Nanobody design against Gemella flavin reductase

Target, the flavin reductase from Gemella (possibly a single domain of it): MFGENKVEINTTKLYYGFPVILVGYKDDKFKYNATTTSSSYTLGNTITICLRSDSCSAKYIKKYREFSVNLPCDNLMTEIEICGFFSNHNKLQQADLPYTIGKYTDTPLIDECFLSLECVVNKIVEDSGYTHIIGEIKRRLVDNKLLSEDGTLLGDKVRTVHFVGDSDKRVYRFLKEETASLGDFVEDGTSSCS

Starting binder, a nanobody of 125 residues: DVQLVESGGGLVQPGGSLRLSCAASGFTFSDTIMGWFRQAPGKEREFIGAIGPSGGKAYYADSEQGRFTISRDNSKNTLYLQMNSLRPEDTAVYYCAKAKLDDFRIDEPKDYDYWGQGTLVTVSS

In silico complex, binder last:
């Protein structure tokens, strides 16, 4: 039971449960590359991602002003780590990740990720060694198994990998199978996941 | 306080082998990614490799594959670097380091926030 006995945590880093993403970008040395990050969110037709300012990905996204966002399932854990751990490598090749070039962007859309977004840079904010990139979403691709016949996203089938931890210990967390519908908890409490 | 102390350096002939140790204290060693670096005279620190918290998977720089092996013993809070088939160009100060994990990267000196003082390895006939 939580809520009564909070204590101060002394950490410079706190990842409280962010989806892991693979950011695809045009790279002058390798033509196309990818990097793993977890600092992102969407609002409306925009997405924000955050990268270290000294990274090759931040450099090339600032230069070409395009990027892709690719969501992996837990079958890509090795690839997630390859794309995250190494600098100055052709990570799409190293991870053996097939990709398709975007329709609206010159960026790699990772074929084995269940969702891909083509994005163009709208605004960049640099602060404290981090580059915050606000992009406009030009195209959304999702595995057809995640769409209903009416074209609605089957959110109960989406299985993101989540990054949790502090300065020392980091873990991946995976979503439970169980879901509940929006609104189930405000009414009389007889509803469950349907 | 985080402390990292390398040992095992010395003079070795070309073709020889050497095992370096890094004693760690002041943090939960078994939770962290650890790395080995080296710095030859007049050069920047160079990534050798890193090893995950469990010790089951190690990652190496492209240039150092095949001759060096990283391992760890979490019961002794100790990181190891086994160096085989040593060459004069391996002459350097060798450092162990604790990853800071600002993001996922582990293969550059800026990815590490705590360093040992280093141990000198000289490969000379």
């Amino acid at each position: 039971m939580f809520g009564e006995n909070k204590v101060e945590i002394n950490t410079t880093k706190l990842y409280y449960g962010f989806p892991v993403i693979l950011v695809g970008y045009k790279d002058d040395k390798f033509k196309y590359n990818a990097t793993t990050t977890s600092s992102s969110y969407t609002l409306g037709n925009t997405i924000t991602i955050c990268l270290r300012s000294d990274s090759c990905s931040a450099k090339y996204i600032k230069k070409y002003r395009e990027f892709s966002v690719n969501l992996p399932c837990d079958n890509l854990m090795t690839e997630i780590e390859i794309c995250g751990f190494f600098s100055n490598h052709n990570k799409l090749q190293q991870a053996d990740l097939p990709y398709t070039i975007g329709k609206y962007t010159d960026t790699p859309l990772i074929d084995e990720c269940f969702l891909s977004l083509e994005c163009v840079v709208n605004k960049i904010v640099e602060d404290s060694g981090y580059t915050h990139i606000i992009g406009e979403i030009k195209r959304r691709l999702v595995d057809n198994k995640l769409l209903s016949e009416d074209g609605t996203l089957l959110g109960d089938k989406v299985r993101t990998v989540h990054f949790v931890g502090d300065s020392d210990k980091r873990v991946y967390r995976f979503l439970k199978e169980e879901t509940a519908s929006l609104g189930d908890f405000v009414e009389d409490g007889t509803s469950s996941c349907s | 306080d985080v402390q990292l102390v390398e040992s095992g350096g010395g003079l070795v002939q070309p073709g020889g082998s050497l095992r370096l140790s890094c004693a760690a204290s002041g943090f939960t060693f078994s939770d962290t990614i650890m790395g080995w670096f080296r710095q030859a005279p007049g050069k920047e620190r160079e990534f050798i490799g890193a090893i995950g918290p469990s010790g089951g998977k190690a990652y190496y720089a492209d240039s150092e594959q095949g001759r060096f092996t990283i391992s760890r013993d979490n019961s002794k809070n100790t990181l190891y670097l086994q160096m085989n088939s040593l060459r004069p160009e391996d002459t350097a100060v060798y450092y162990c380091a604790k990853a800071k994990l600002d993001d996922f990267r582990i293969d550059e000196p800026k990815d590490y926030d705590y360093w040992g003082q280093g141990t000198l390895v000289t490969v000379s006939s």

The site on the target comprised a helix and loop from E81 to H89, strand residues including T36, T37, R52, F163 and Y172, and loops around K13 and D168. The nanobody reached it mainly through CDR3, its third variable loop. Numbering is sequential along each chain and follows no antibody scheme. All structures and binding outcomes here were computed, and none was measured.

1. The R105->N candidate was predicted to keep about the strength of the starting design, which remained the incumbent. In CDR3, R105 had formed a salt bridge with target D54 and packed against target S55 and the like-charged R52. Asparagine gave these up, kept the backbone hydrogen bond to target G84 and added a hydrogen bond to target S87. The gains and losses may have cancelled.

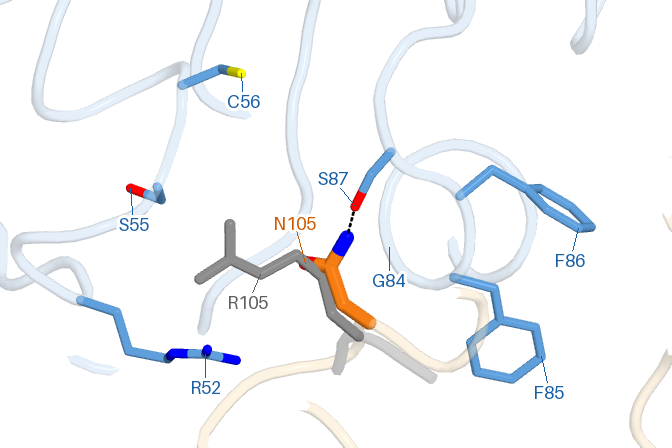
R105->N near target R52, G84 and S87, with the old side chain gray, the new one orange and target residues blue. Only one of the repeated predictions is pictured each time, with dashes for its possible hydrogen bonds; the text counts only contacts that most of the models share.

2. Versus the incumbent, D31->G with D103->S was modelled to bind worse. Glycine in CDR1 lost the salt bridge to target K169, while serine in CDR3 still touched target R52 but could not pair with its charge. Binder D102 picked up a bridge to R52, apparently without making up for the missing acids. The cost could not be divided between the swaps, and both were dropped.

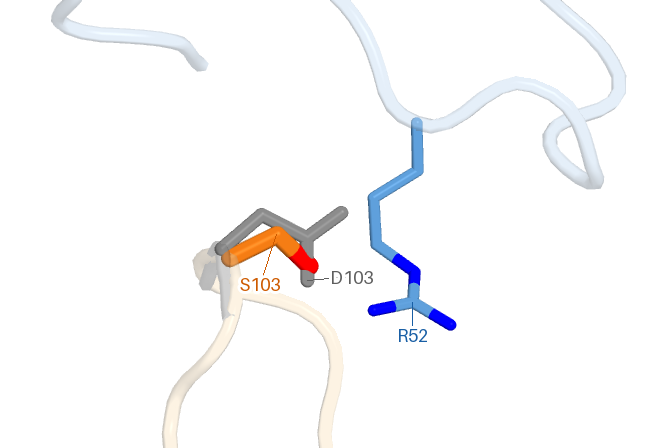
D103->S beside target R52.

3. Introducing D103->I sharply lowered predicted binding, and the swap was discarded. Aspartate had formed a salt bridge with target R52, but the variant could not be placed reliably, so its contacts were unknown. A branched hydrocarbon was plausibly a poor match for these polar surroundings.

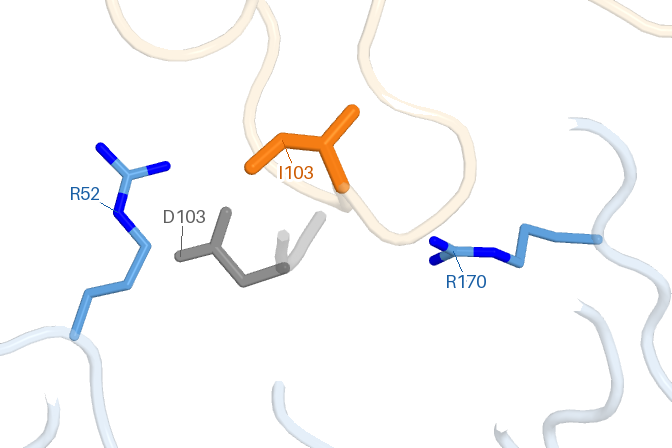
D103->I laid onto the incumbent's pose, near target R52 and R170.

4. K110->N appeared inconsequential for computed binding, and the incumbent stood. This CDR3 lysine had bridged to target D54 while lying close to the positive target R52, and asparagine only grazed either. As at binder position 105, an attraction and a repulsion were removed together, perhaps leaving little net change.

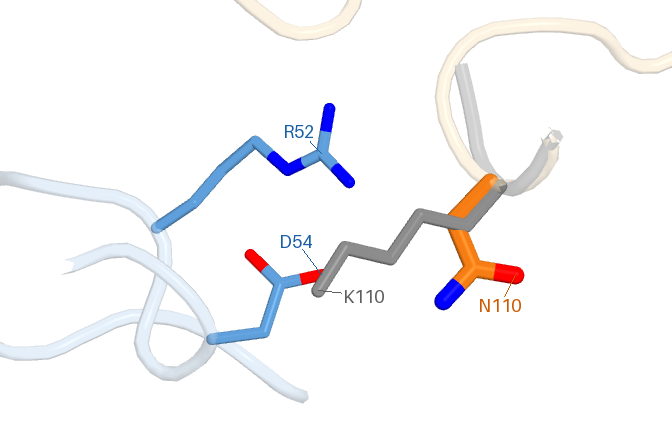
K110->N beside target R52 and D54.

5. Computationally, the binder carrying D31->Q and T32->Y in CDR1 bound less favorably than the incumbent. Glutamine stayed against target K169 without the salt bridge. Tyrosine packed and hydrogen-bonded with target D168, which threonine had hardly reached, but binder K98 lost its bridge to that residue. The new hydrogen bonds may have been worth less than the lost charge pairs. Neither swap was kept.

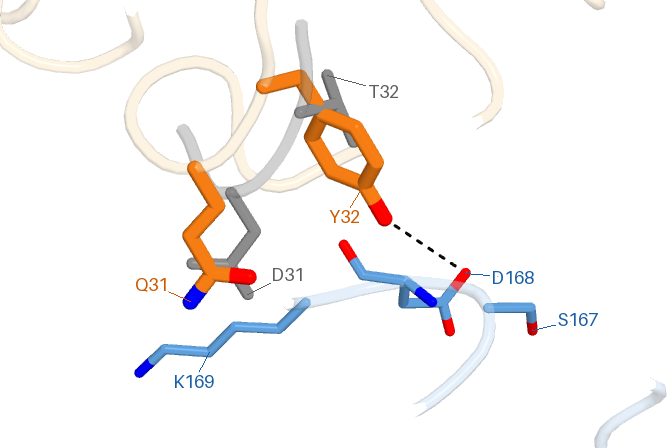
D31->Q and T32->Y beside target S167, D168 and K169.

6. The candidate with F104->K and D107->Y, both in CDR3, lost much of the incumbent's predicted strength and was set aside. F104 had occupied a pocket formed by target T36, T37, G84, F163 and Y172, and D107 had rested on target F86 and hydrogen-bonded to target S87. No dependable pose emerged for the variant. Burying a charge among aromatic rings was a likely penalty, although the tyrosine could also have contributed.

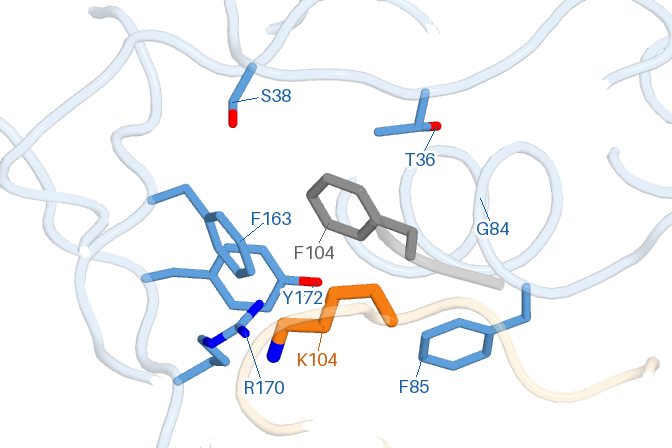
F104->K laid onto the incumbent's pose, among target T36, G84, F163 and Y172.

7. Versus the incumbent, D103->E with F104->W was predicted to bind better, and this candidate took its place. Tryptophan kept the pocket contacts of phenylalanine, extended them to target V20, S38 and F85, and hydrogen-bonded to target Y172. Glutamate exchanged the bridge to target R52 for a hydrogen bond to target T37. Binder D102 meanwhile moved its salt bridge from target K13 to R52 and bonded to target Y130. A fuller pocket and a longer-reaching acid were both plausible causes, but neither swap was tested alone.

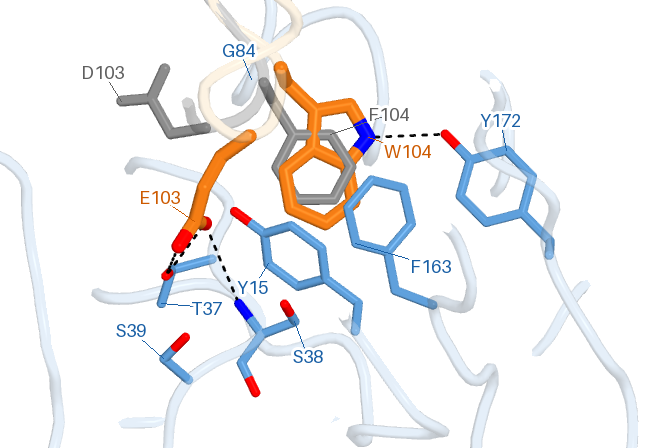
D103->E and F104->W among target T37, S38, F163 and Y172.

8. Introducing T32->V and L101->P raised modelled binding, and both were carried forward. Valine in CDR1 settled against target D168, which threonine had only brushed. Proline in CDR3 gave up leucine's packing on target R170 but preserved the backbone hydrogen bond to it. Binder K100 gained contact with target K13 and S167, and binder D102 recovered its bridge to K13. Proline may have steadied the loop, though its share of the gain was not isolated.

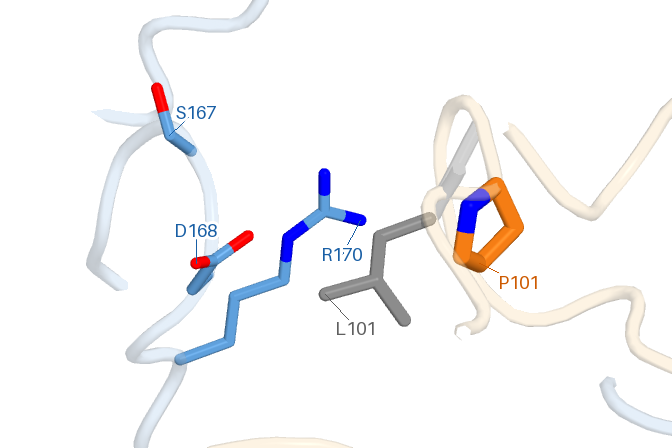
L101->P near target S167, D168 and R170.

9. F27->K with E108->T appeared detrimental to predicted binding and was dropped. Position 27 in CDR1 had no stable target contact with either side chain, and position 108 in CDR3 just skimmed target S87 in both designs. The contacts did not explain the loss. One possibility was that F27 supported the fold of CDR1.

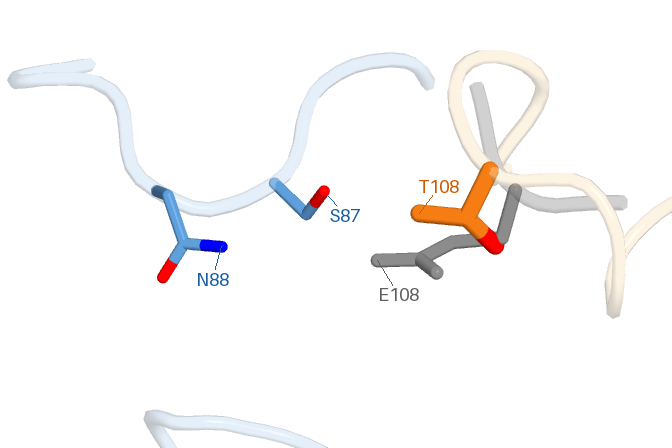
E108->T beside target S87 and N88.

10. Computationally, the binder carrying D31->S and I106->P bound far less favorably than the incumbent, which was retained. D31 had touched target K169, while I106 in CDR3 had packed against target F85 and shared a backbone hydrogen bond with it. The variant's placement was too uncertain to read. Proline lacks an amide hydrogen and restricts the backbone, so it may have broken that pairing, but a cost from serine could not be excluded.

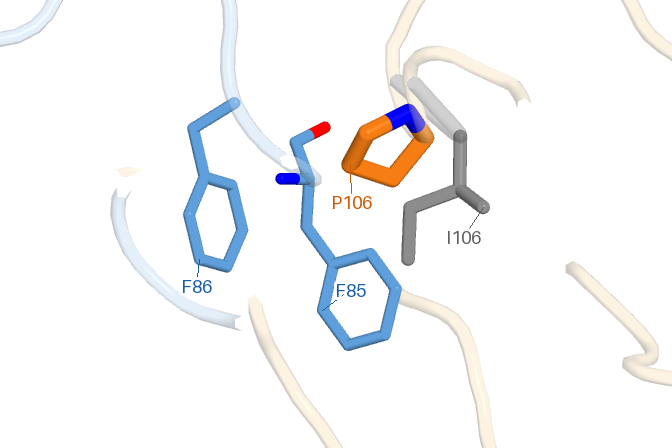
I106->P laid onto the incumbent's pose, beside target F85 and F86.

11. The candidate with D31->Y and P101->L lost predicted strength against the incumbent and was not kept. Tyrosine lay against target D168 and K169, and the restored leucine touched target D168 and R170. However, binder V32 lost its packing on D168 and binder K98 lost its salt bridge there. The larger side chains may have crowded out better partners for this target loop.

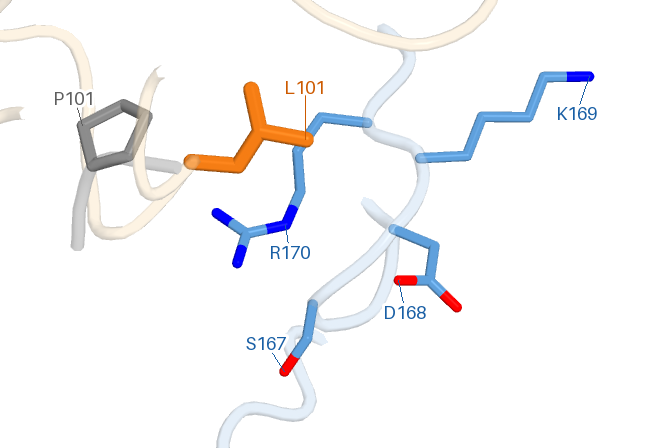
P101->L beside target S167, D168, K169 and R170.

12. Versus the incumbent, K100->S was computed to bind better, and it was adopted. The CDR3 lysine had leaned on target K13 and S167. Serine instead made a hydrogen bond from its own backbone to K13 and another to the backbone of S167, although binder D102 lost its bridge to K13. The gain belonged to this single swap, probably because a small neutral residue allowed close hydrogen bonding beside a positive target residue.

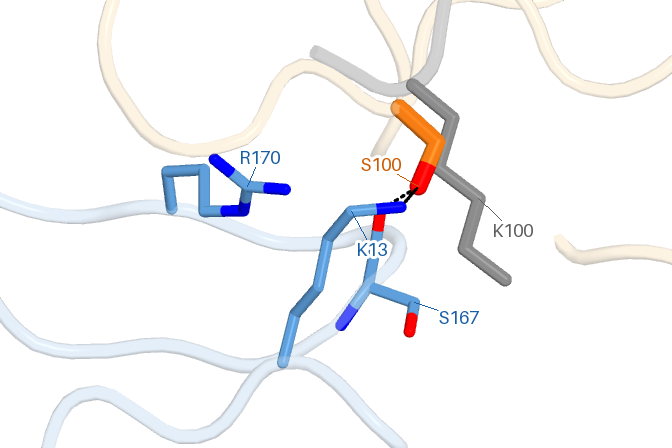
K100->S near target K13, S167 and R170.

13. Introducing K98->N and E103->M greatly lowered predicted binding, so neither was retained. Asparagine at the base of CDR3 lost the salt bridge to target D168. In the incumbent, E103 had hydrogen-bonded to target T37, S38 and S39, and through its backbone to target R170, whereas methionine merely touched target L51. The result echoed the poor showing of hydrophobic isoleucine at binder position 103, though the lost bridge may also have mattered.

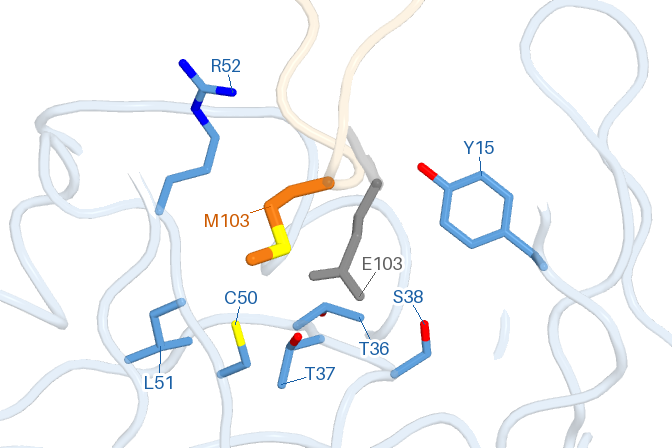
E103->M among target T37, S38, L51 and R52.

14. S100->N with D107->L appeared to make little difference to modelled binding, and the incumbent stayed. Asparagine kept the backbone bond to target K13 and hydrogen-bonded to target T12, S167 and R170. Leucine still touched target S87 but lost aspartate's hydrogen bonds there and its contact with target F86. Either both swaps were tolerated or one offset the other.

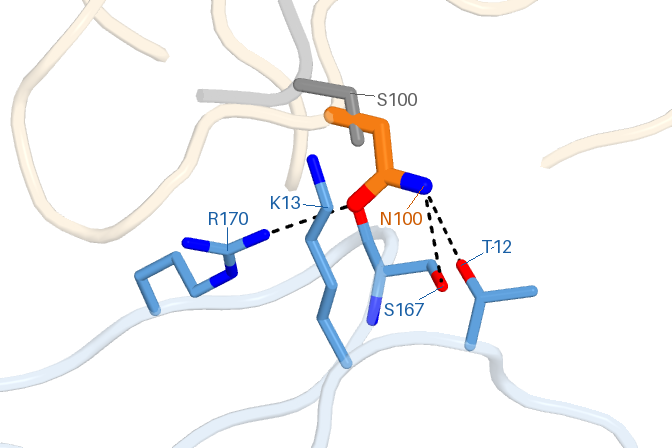
S100->N near target T12, K13, S167 and R170.

15. Computationally, the binder carrying D102->E and E103->D bound less favorably than the incumbent and was dropped. The longer acid at CDR3 position 102 kept its bonds to target Y15 and Y130 but bridged to target K13 in place of R52. The shorter acid at 103 took over R52 and lost the hydrogen bonds to target T37, S38 and S39. With total charge unchanged, side-chain reach seemed to be what mattered.

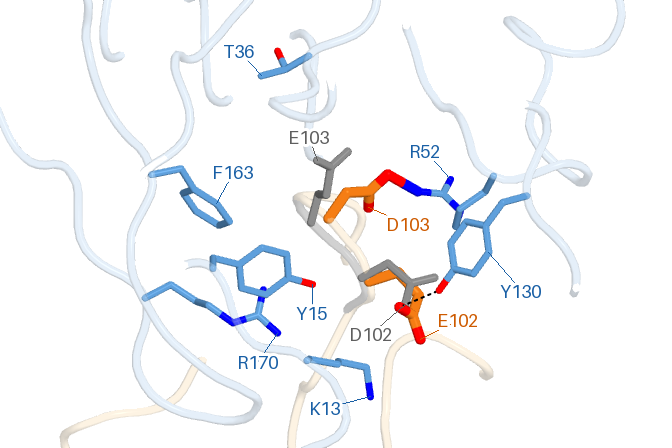
D102->E and E103->D among target K13, Y15, R52, Y130 and R170.

16. The candidate with Y59->R and D102->M lost predicted strength against the incumbent and was not adopted. Arginine in CDR2 rested on target F85 and F86, as tyrosine had. Methionine kept the backbone bond to target Y15 but lost the salt bridge to target R52 and the hydrogen bond to target Y130, and binder E103 lost a bond to target S39. The contacts pointed toward the missing acid, without clearing the arginine.

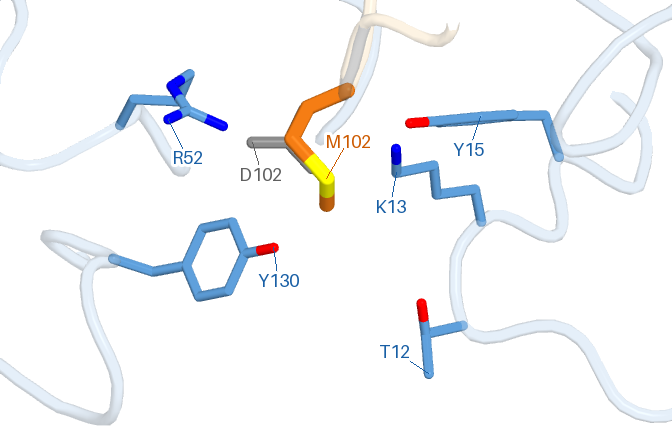
D102->M among target K13, Y15, R52 and Y130.

The best design overall was candidate 12, which carried T32->V, K100->S, L101->P, D103->E and F104->W. It was predicted to bind far better than the starting nanobody, with a confidently modelled interface.

Final sequence: DVQLVESGGGLVQPGGSLRLSCAASGFTFSDVIMGWFRQAPGKEREFIGAIGPSGGKAYYADSEQGRFTISRDNSKNTLYLQMNSLRPEDTAVYYCAKASPDEWRIDEPKDYDYWGQGTLVTVSS

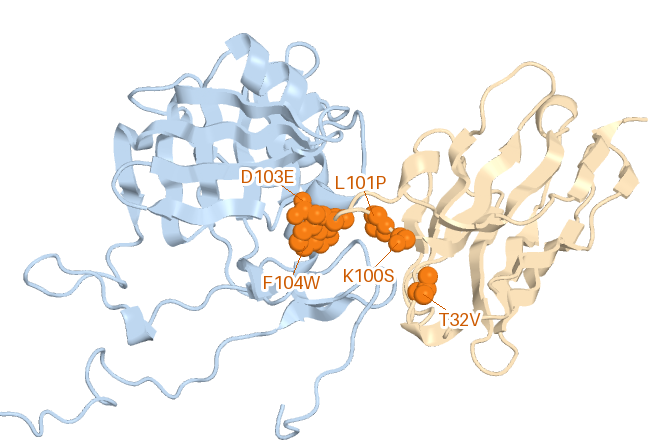
The whole final complex, with the target pale blue, the binder pale orange and side chains that differ from the start as orange spheres.

The predictions favored an interface carried by CDR3, with a large aromatic residue next to a pair of acids. Binder W104 filled the pocket lined by target V20, F85, F163 and Y172. Glutamate at binder position 103 reached the polar groups of target T37 to S39, and aspartate at 102 engaged target R52 and Y130. Just before them, a neutral hydrogen-bonding residue suited position 100, and proline at 101 was favored together with valine at 32. The best design also preserved the bridge from binder K98 to target D168, the backbone pairing of binder I106 with target F85, and binder D31 beside target K169. Binder positions 105 and 110 each tolerated asparagine in the starting design.

The predictions most clearly disfavored a hydrophobic side chain at binder position 103. On the less certain evidence of paired swaps, they also argued against lysine at 104, proline at 106, removing the acid at 102, exchanging the lengths of the acids at 102 and 103, and adding bulk around target D168.